Interviewer: How does a small helical binder grip a surface that mixes exposed loop backbone, charged side chains and scattered nonpolar patches? That is the problem this site on Peptidase M15 poses.

The target sequence: MWSLEALGRVRLGRHFYMRDFLHSEIGNFHRIQNIPEHPDIAIENGRALCENLLDPLQETFGRIAIRSGYRSPELNRFGNEHGLNCARNDANHGHHIWDRGGEAERGAGASLVIPWFADRYAQGRDWRDLAWWIHDHLPYSEMCFFPTLCAMNLCWRAHSRRRISSYIAPKGVLLTAGADPSEPKRERQARYADFPPFRGISYP

The starting minibinder: MEFKSKREKRHYENLEFDVFEAYVEYKDKGGKVSFEEMLKEAIELYIEILRKASKDEDKDKISADIREEVIKIVLKKFQ

Structure prediction before any mutation:
């Protein structure tokens, strides 16, 4: 059995360790364990999330804030039962519960804030500018946006869905899985023309 | 909608959250019903089932169990 300290030292990407995703205010406060039942599966999917999505984001926009990462089935059920913005466990296979689900679901997700964009969002920047940038640059499976700080749930899957939804008004689905964007590429590119160069930041 | 308690308000917010998650999946499969219509049906079913539920059990767990059942019924109805 892995200790949390040993598991936390596992590197998941150029800029992330497993510990960045294992901390849970819910779990700590309520004394609920947040240890993966299948650590090797969780690590494999977590690495894919970090290498494909989170490293490029941090290398483009600066340090990102992980708000929620891996959730054990017990922790996620508690969050769902108590209104802590956790979807049902079956909806979180291959998302927050990185080590559950079949091949069609296999993946990992996290809830995060990009402070560079959150600052601009507070000044009126449209969340869709970030959504279309991610759509056009990264192999994401799902993203869902939230009003506070333009936080997002961002998910990588082995079998990408490429779906975009939002709780930011008007609440709904910007892009259904497998569909073409409603906005032409030229219009999407205009939305993010002032964004930093892709992976342009070197970290020491 | 007005609520009798903070817990009741939270339970309906949880229902809306679960319904939206289901709605997103439903749209991926070509579903044509609006979120508002799906939510209205879900709320009506939730109220009906909750009225018949035992009052001697953990209210948060009862709410979660009912939400799970409501989602199944609603998705089947709008298939």

Designer: It needs hydrogen bonds and nonpolar packing side by side. Nothing here is measured in a lab: structures and outcomes alike are computed. Each step mutates the parent, the best design so far, and is compared with it.

Interviewer: What does D28→E do in helix 1?

Designer: It scores far below the parent. Aspartate forms a salt bridge with target R163 and a hydrogen bond to the A177 backbone, whereas glutamate yields no reliable complex. The charge is unchanged, so the extra length is the likely problem.

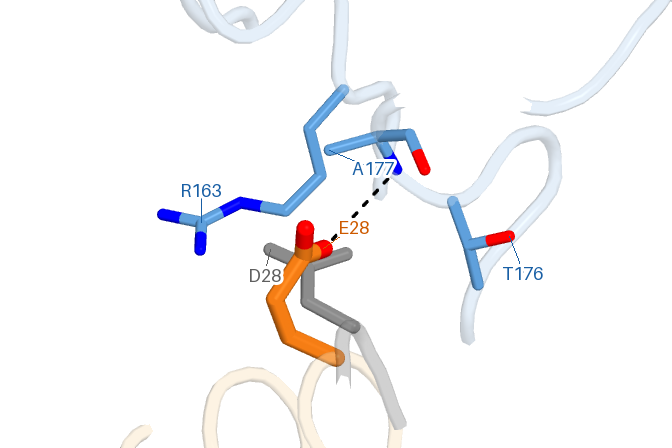
D28→E with the old side chain gray, the new one orange, and target R163, T176 and A177 blue. Here and below, any dashes link polar atoms that lie close in one sampled model; the discussion ignores those that don't recur across predictions.

Interviewer: And F20→L with E25→V, on the same helix?

Designer: That is a much poorer predicted binder. F20 lies against target S165, S166, Y167, K171 and G172, while E25 only grazes target R163. The variant cannot be placed confidently. Losing the broad ring may matter most, but neither mutation is isolated.

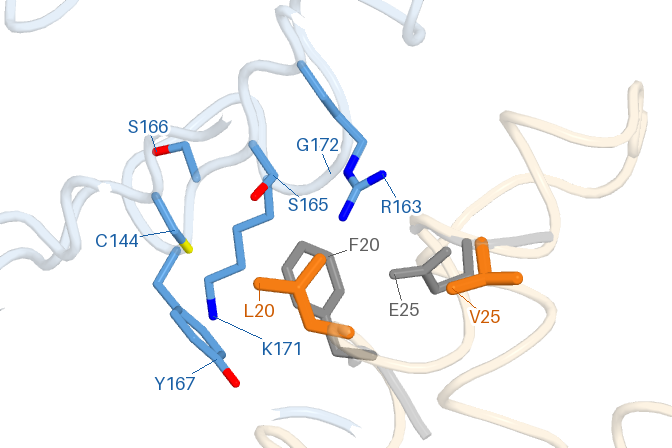
F20→L and E25→V near target R163, S165, Y167 and K171.

Interviewer: What about D18→E, also in helix 1?

Designer: It scores above the parent and is carried forward. Aspartate hardly reaches the target, but glutamate hydrogen-bonds to target N80 and touches A87, presumably thanks to its extra carbon. Binder H11 and N14 also gain contacts, though binder F17 loses a hydrogen bond to target Y167.

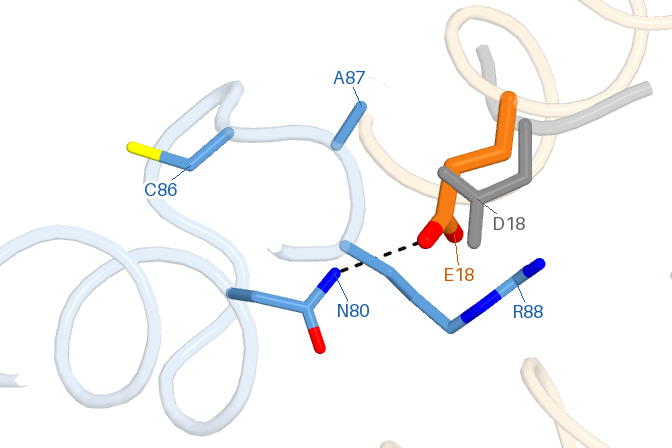
D18→E beside target N80, A87 and R88.

Interviewer: H11→F in helix 1, with R67→K in helix 3?

Designer: The pair is expected to hurt. H11 rests on target H82, and R67 hydrogen-bonds to the backbone of target N80. Neither replacement keeps a steady contact, so either loss could be responsible.

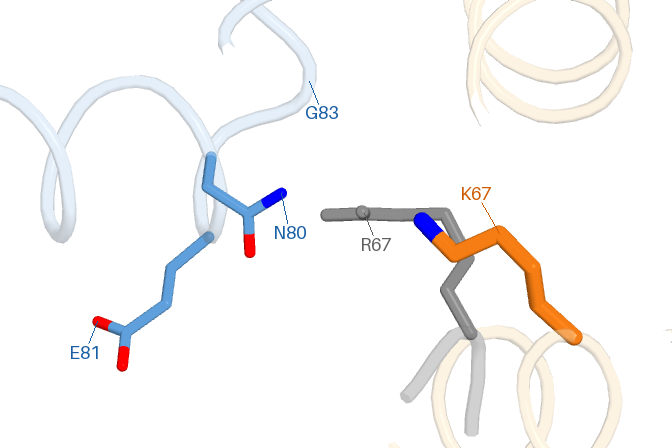
R67→K beside target N80, E81 and G83.

Interviewer: How does F20→D fare with D60→T in helix 3?

Designer: It scores far below the parent, with no trustworthy pose. F20's packing around target Y167 and D60's contact with target H82 are both at stake. Burying a carboxylate where a ring sat is probably costly.

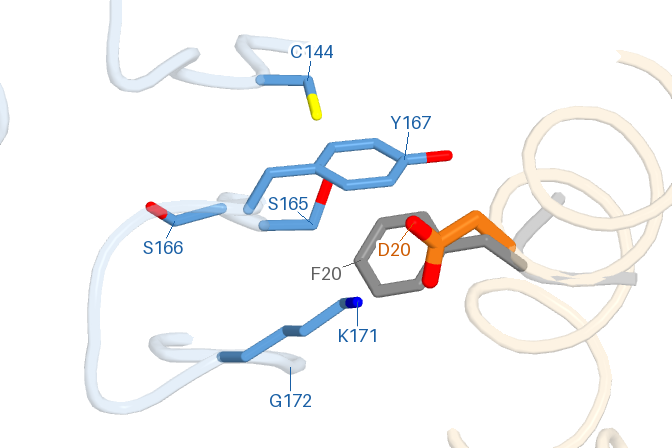
F20→D laid onto the parent's pose, near target S165, Y167 and G172.

Interviewer: And N14→Q in helix 1?

Designer: It scores level with the parent, so N14 stays. Asparagine hydrogen-bonds to the backbone of target L84, N85 and C86. Glutamine keeps the latter two bonds, and a new salt bridge between binder E68 and target R88 may compensate.

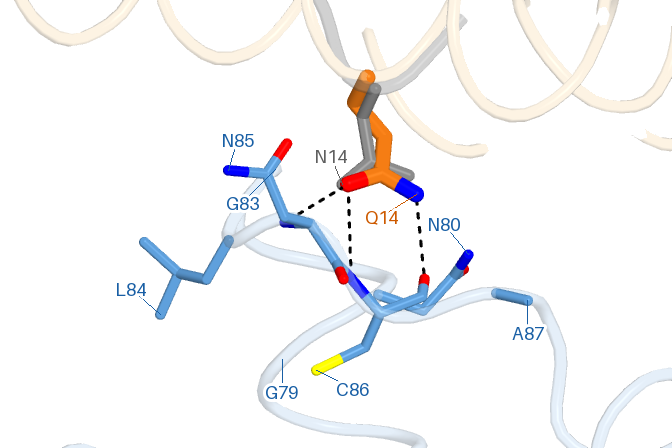
N14→Q along target G83, L84, N85 and C86.

Interviewer: What follows from F17→A in helix 1, plus D60→A?

Designer: A far poorer predicted binder, without a dependable pose. F17 covers target N85, C86 and A87, and D60 meets target H82. Alanine probably leaves too little side chain at one or both sites.

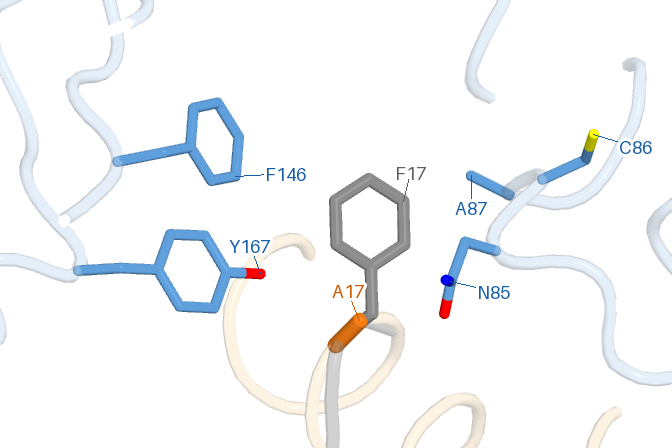
F17→A near target N85, C86 and A87.

Interviewer: A64→F, in helix 3?

Designer: It is expected to hurt greatly. Both side chains touch target E81, but binder R10, H11 and N14 each lose a contact with the target loop from H82 to L84. The bulky ring may lever helix 1 away.

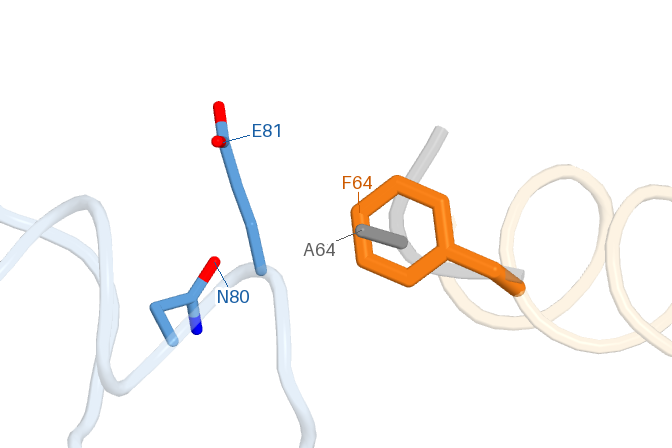
A64→F beside target N80 and E81.

Interviewer: What about Y23→R in helix 1 and I71→R in helix 3?

Designer: They score far below the parent, leaving the pose uncertain. Y23 only brushes target G172 and V173, as I71 does target R88, so lost contacts explain little. Repulsion from the target's positive residues or disturbed helix packing are possibilities.

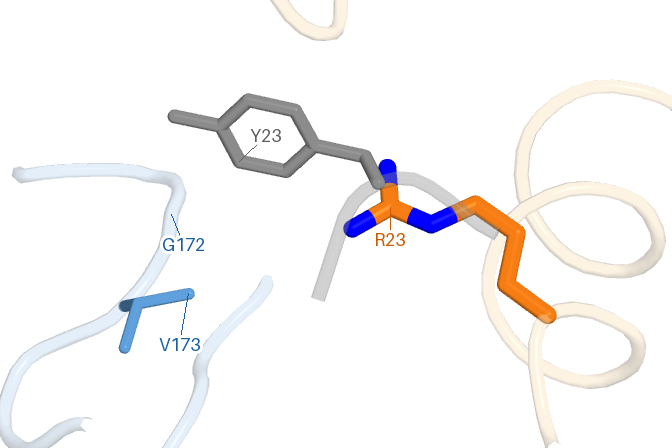
Y23→R laid onto the parent's pose, near target G172 and V173.

Interviewer: F35→Y in helix 2, together with R67→Y?

Designer: This is a much poorer predicted binder. Y35 still touches target K171, but Y67 loses arginine's bond to the target N80 backbone, and binder H11 and N14 shed contacts. Position 67 is again a suspect, though not changed alone.

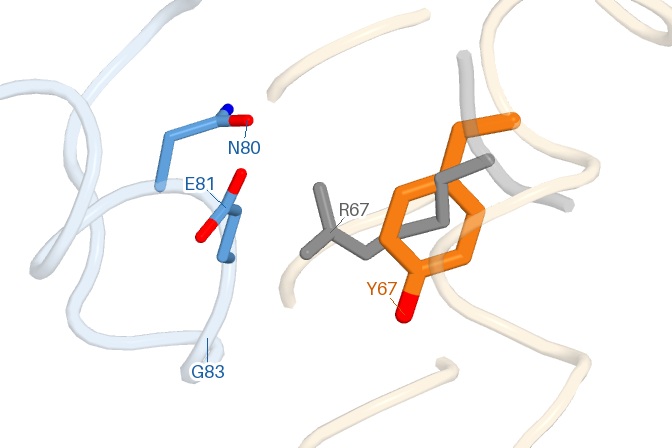
R67→Y beside target N80, E81 and G83.

Interviewer: And V24→P with K27→A, in helix 1?

Designer: They are expected to hurt badly. Both original residues touch target V173, with V24 also meeting target R163, and the variant has no convincing placement. Proline may disrupt the helix, while alanine offers less packing surface.

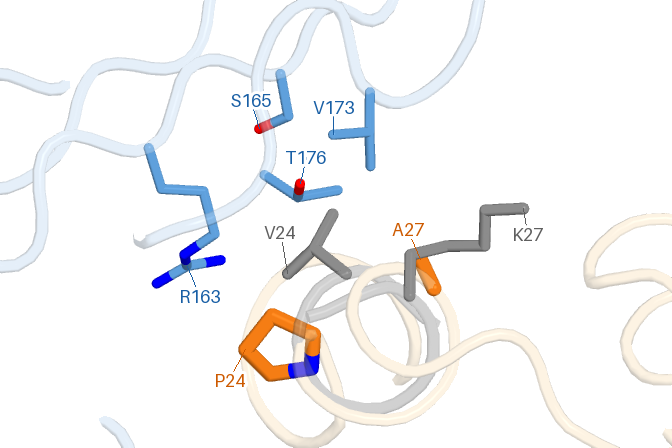
V24→P and K27→A near target R163, S165 and V173.

Interviewer: How about H11→Q with F17→L?

Designer: This is a better predicted binder and becomes the parent. Q11 trades packing against target H82 for a hydrogen bond to the E81 backbone. L17 still covers target N85 and A87, so a ring seems unnecessary there. Binder E68 also gains a salt bridge to target R88. The credit belongs to the pair.

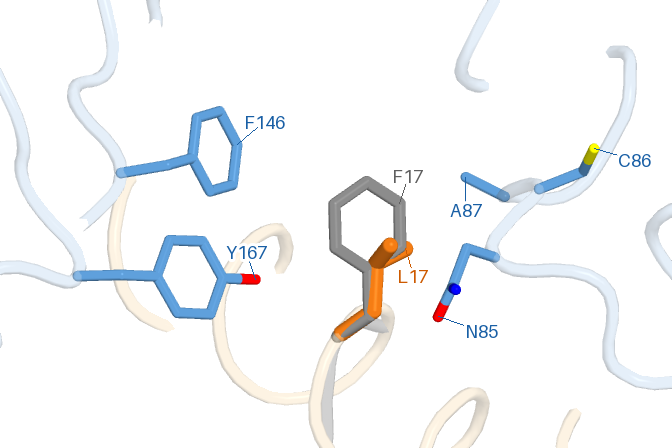
F17→L near target N85, C86 and A87.

Interviewer: R10→H and E16→L, both in helix 1?

Designer: They score about the same as the parent and are not kept. H10 still touches target G83 but loses the bond to the H82 backbone, and L16 gives up the salt bridge to target K171. Both interactions appear dispensable here.

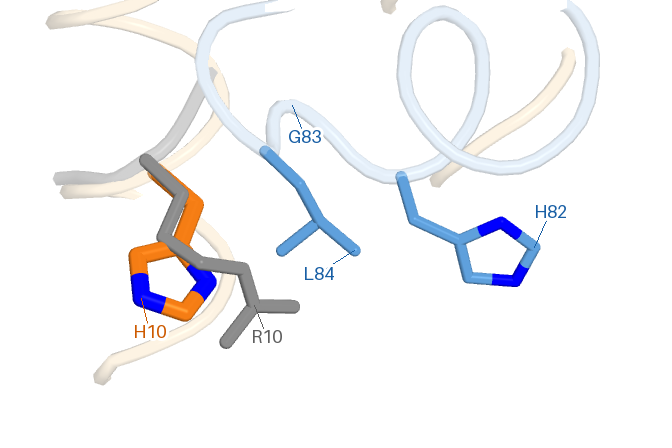
R10→H beside target H82, G83 and L84.

Interviewer: What of E18→V with F20→W?

Designer: That step scores far below the parent, with no reliable complex. Valine cannot make E18's hydrogen bond to target N80, and tryptophan may not fit F20's place beside target Y167. Either could account for it.

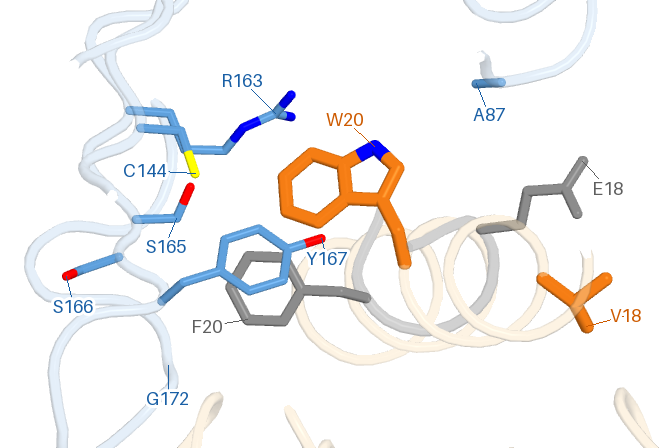
F20→W and E18→V laid onto the parent's pose, near target A87, S165 and Y167.

Interviewer: And E16→R with V24→E?

Designer: Predicted binding is far poorer, and the pose is unresolved. Arginine replaces the acidic partner of target K171 with a like charge, while glutamate puts charge where V24 packs against target R163 and V173. Since leucine is tolerated at 16, losing that salt bridge alone seems an insufficient explanation.

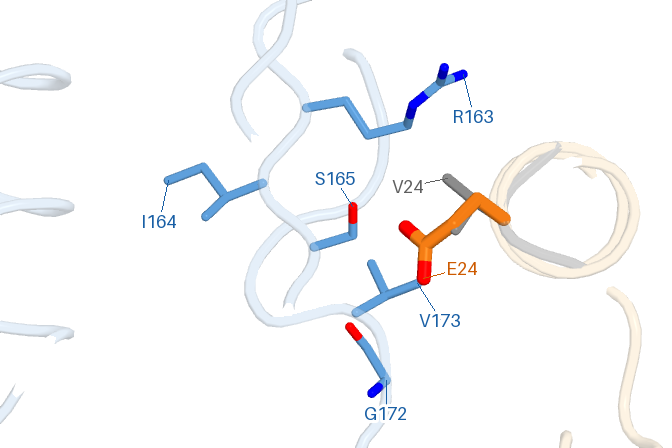
V24→E laid onto the parent's pose, near target R163, S165 and V173.

Interviewer: E18→H with D28→F?

Designer: They are expected to hurt severely, and no credible pose emerges. Phenylalanine cannot reproduce D28's polar bonds to target R163 and A177, and histidine may miss E18's partner, target N80.

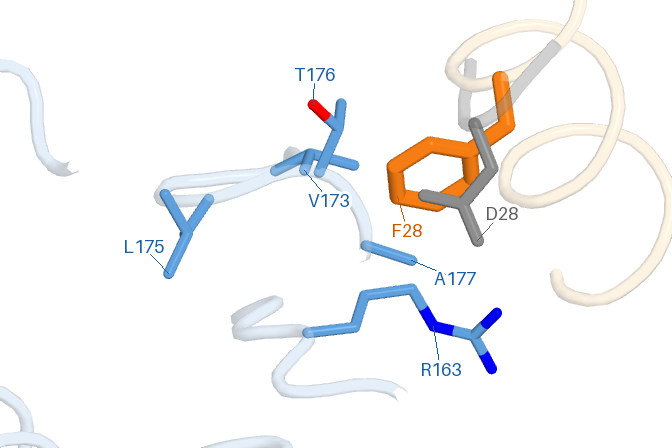
D28→F laid onto the parent's pose, near target R163, T176 and A177.

Interviewer: What does K27→M do alongside V70→A in helix 3?

Designer: The pair scores above the parent, and both are kept. Methionine touches target V173 as lysine did, and position 70 has no steady target contact either way, so contacts don't explain the gain. An uncharged side chain may simply suit valine better.

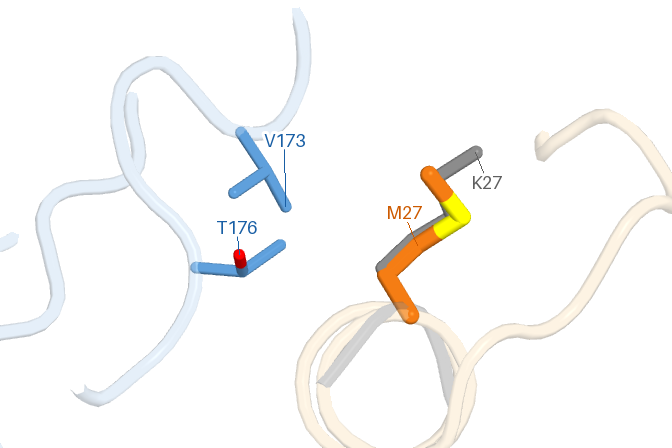
K27→M beside target V173 and T176.

Interviewer: And N14→R with E21→Q, in helix 1?

Designer: They score far below the parent. R14 keeps the bonds to the target N85 and C86 backbone but loses G83 and L84, while binder L17 shifts from target N85 and A87 to Y167. Position 21 remains peripheral, so arginine crowding the loop is plausible, though unproven.

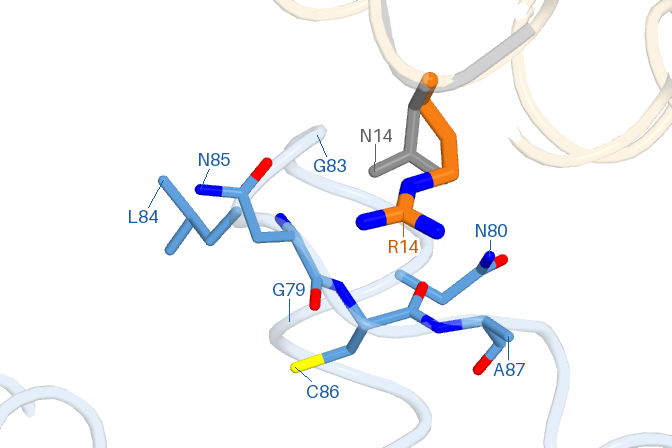
N14→R along target G83, L84, N85 and C86.

Interviewer: Which design comes out best overall?

Designer: The one carrying H11→Q, F17→L, D18→E, K27→M and V70→A. It scores far above the start, with a confidently predicted interface.

Its sequence: MEFKSKREKRQYENLELEVFEAYVEYMDKGGKVSFEEMLKEAIELYIEILRKASKDEDKDKISADIREEAIKIVLKKFQ

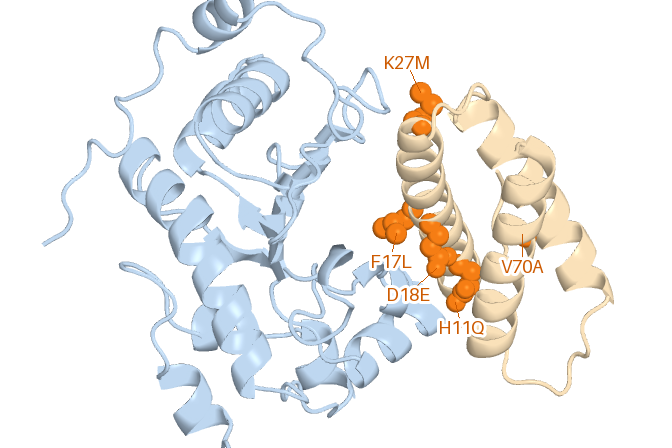
The final complex, with the target pale blue, the binder pale orange and the side chains that differ from the start as orange spheres.

Interviewer: So what does this target want from a binder?

Designer: The predictions favor one helix spanning two patches. At the target's N80 to A87 stretch, they favor an amide at binder position 14 to bond with the loop backbone, and glutamate at 18 to reach target N80. Glutamine at 11 and leucine at 17 do well together. Helix 3 appears to support this with a small residue at 64 and arginine at 67.

At the other patch, they favor phenylalanine at binder position 20 against target S165 to Y167, nonpolar side chains at 24 and 27 against target V173, and aspartate at 28 for target R163 and A177. Binder positions 10 and 16 seem more forgiving.

The clearest things to avoid are a longer side chain at 28 and a bulky ring at 64. Paired mutations also argue, less directly, against replacing binder F20 or R67, and against arginine at 14, alanine at 17, and proline or an acid at 24.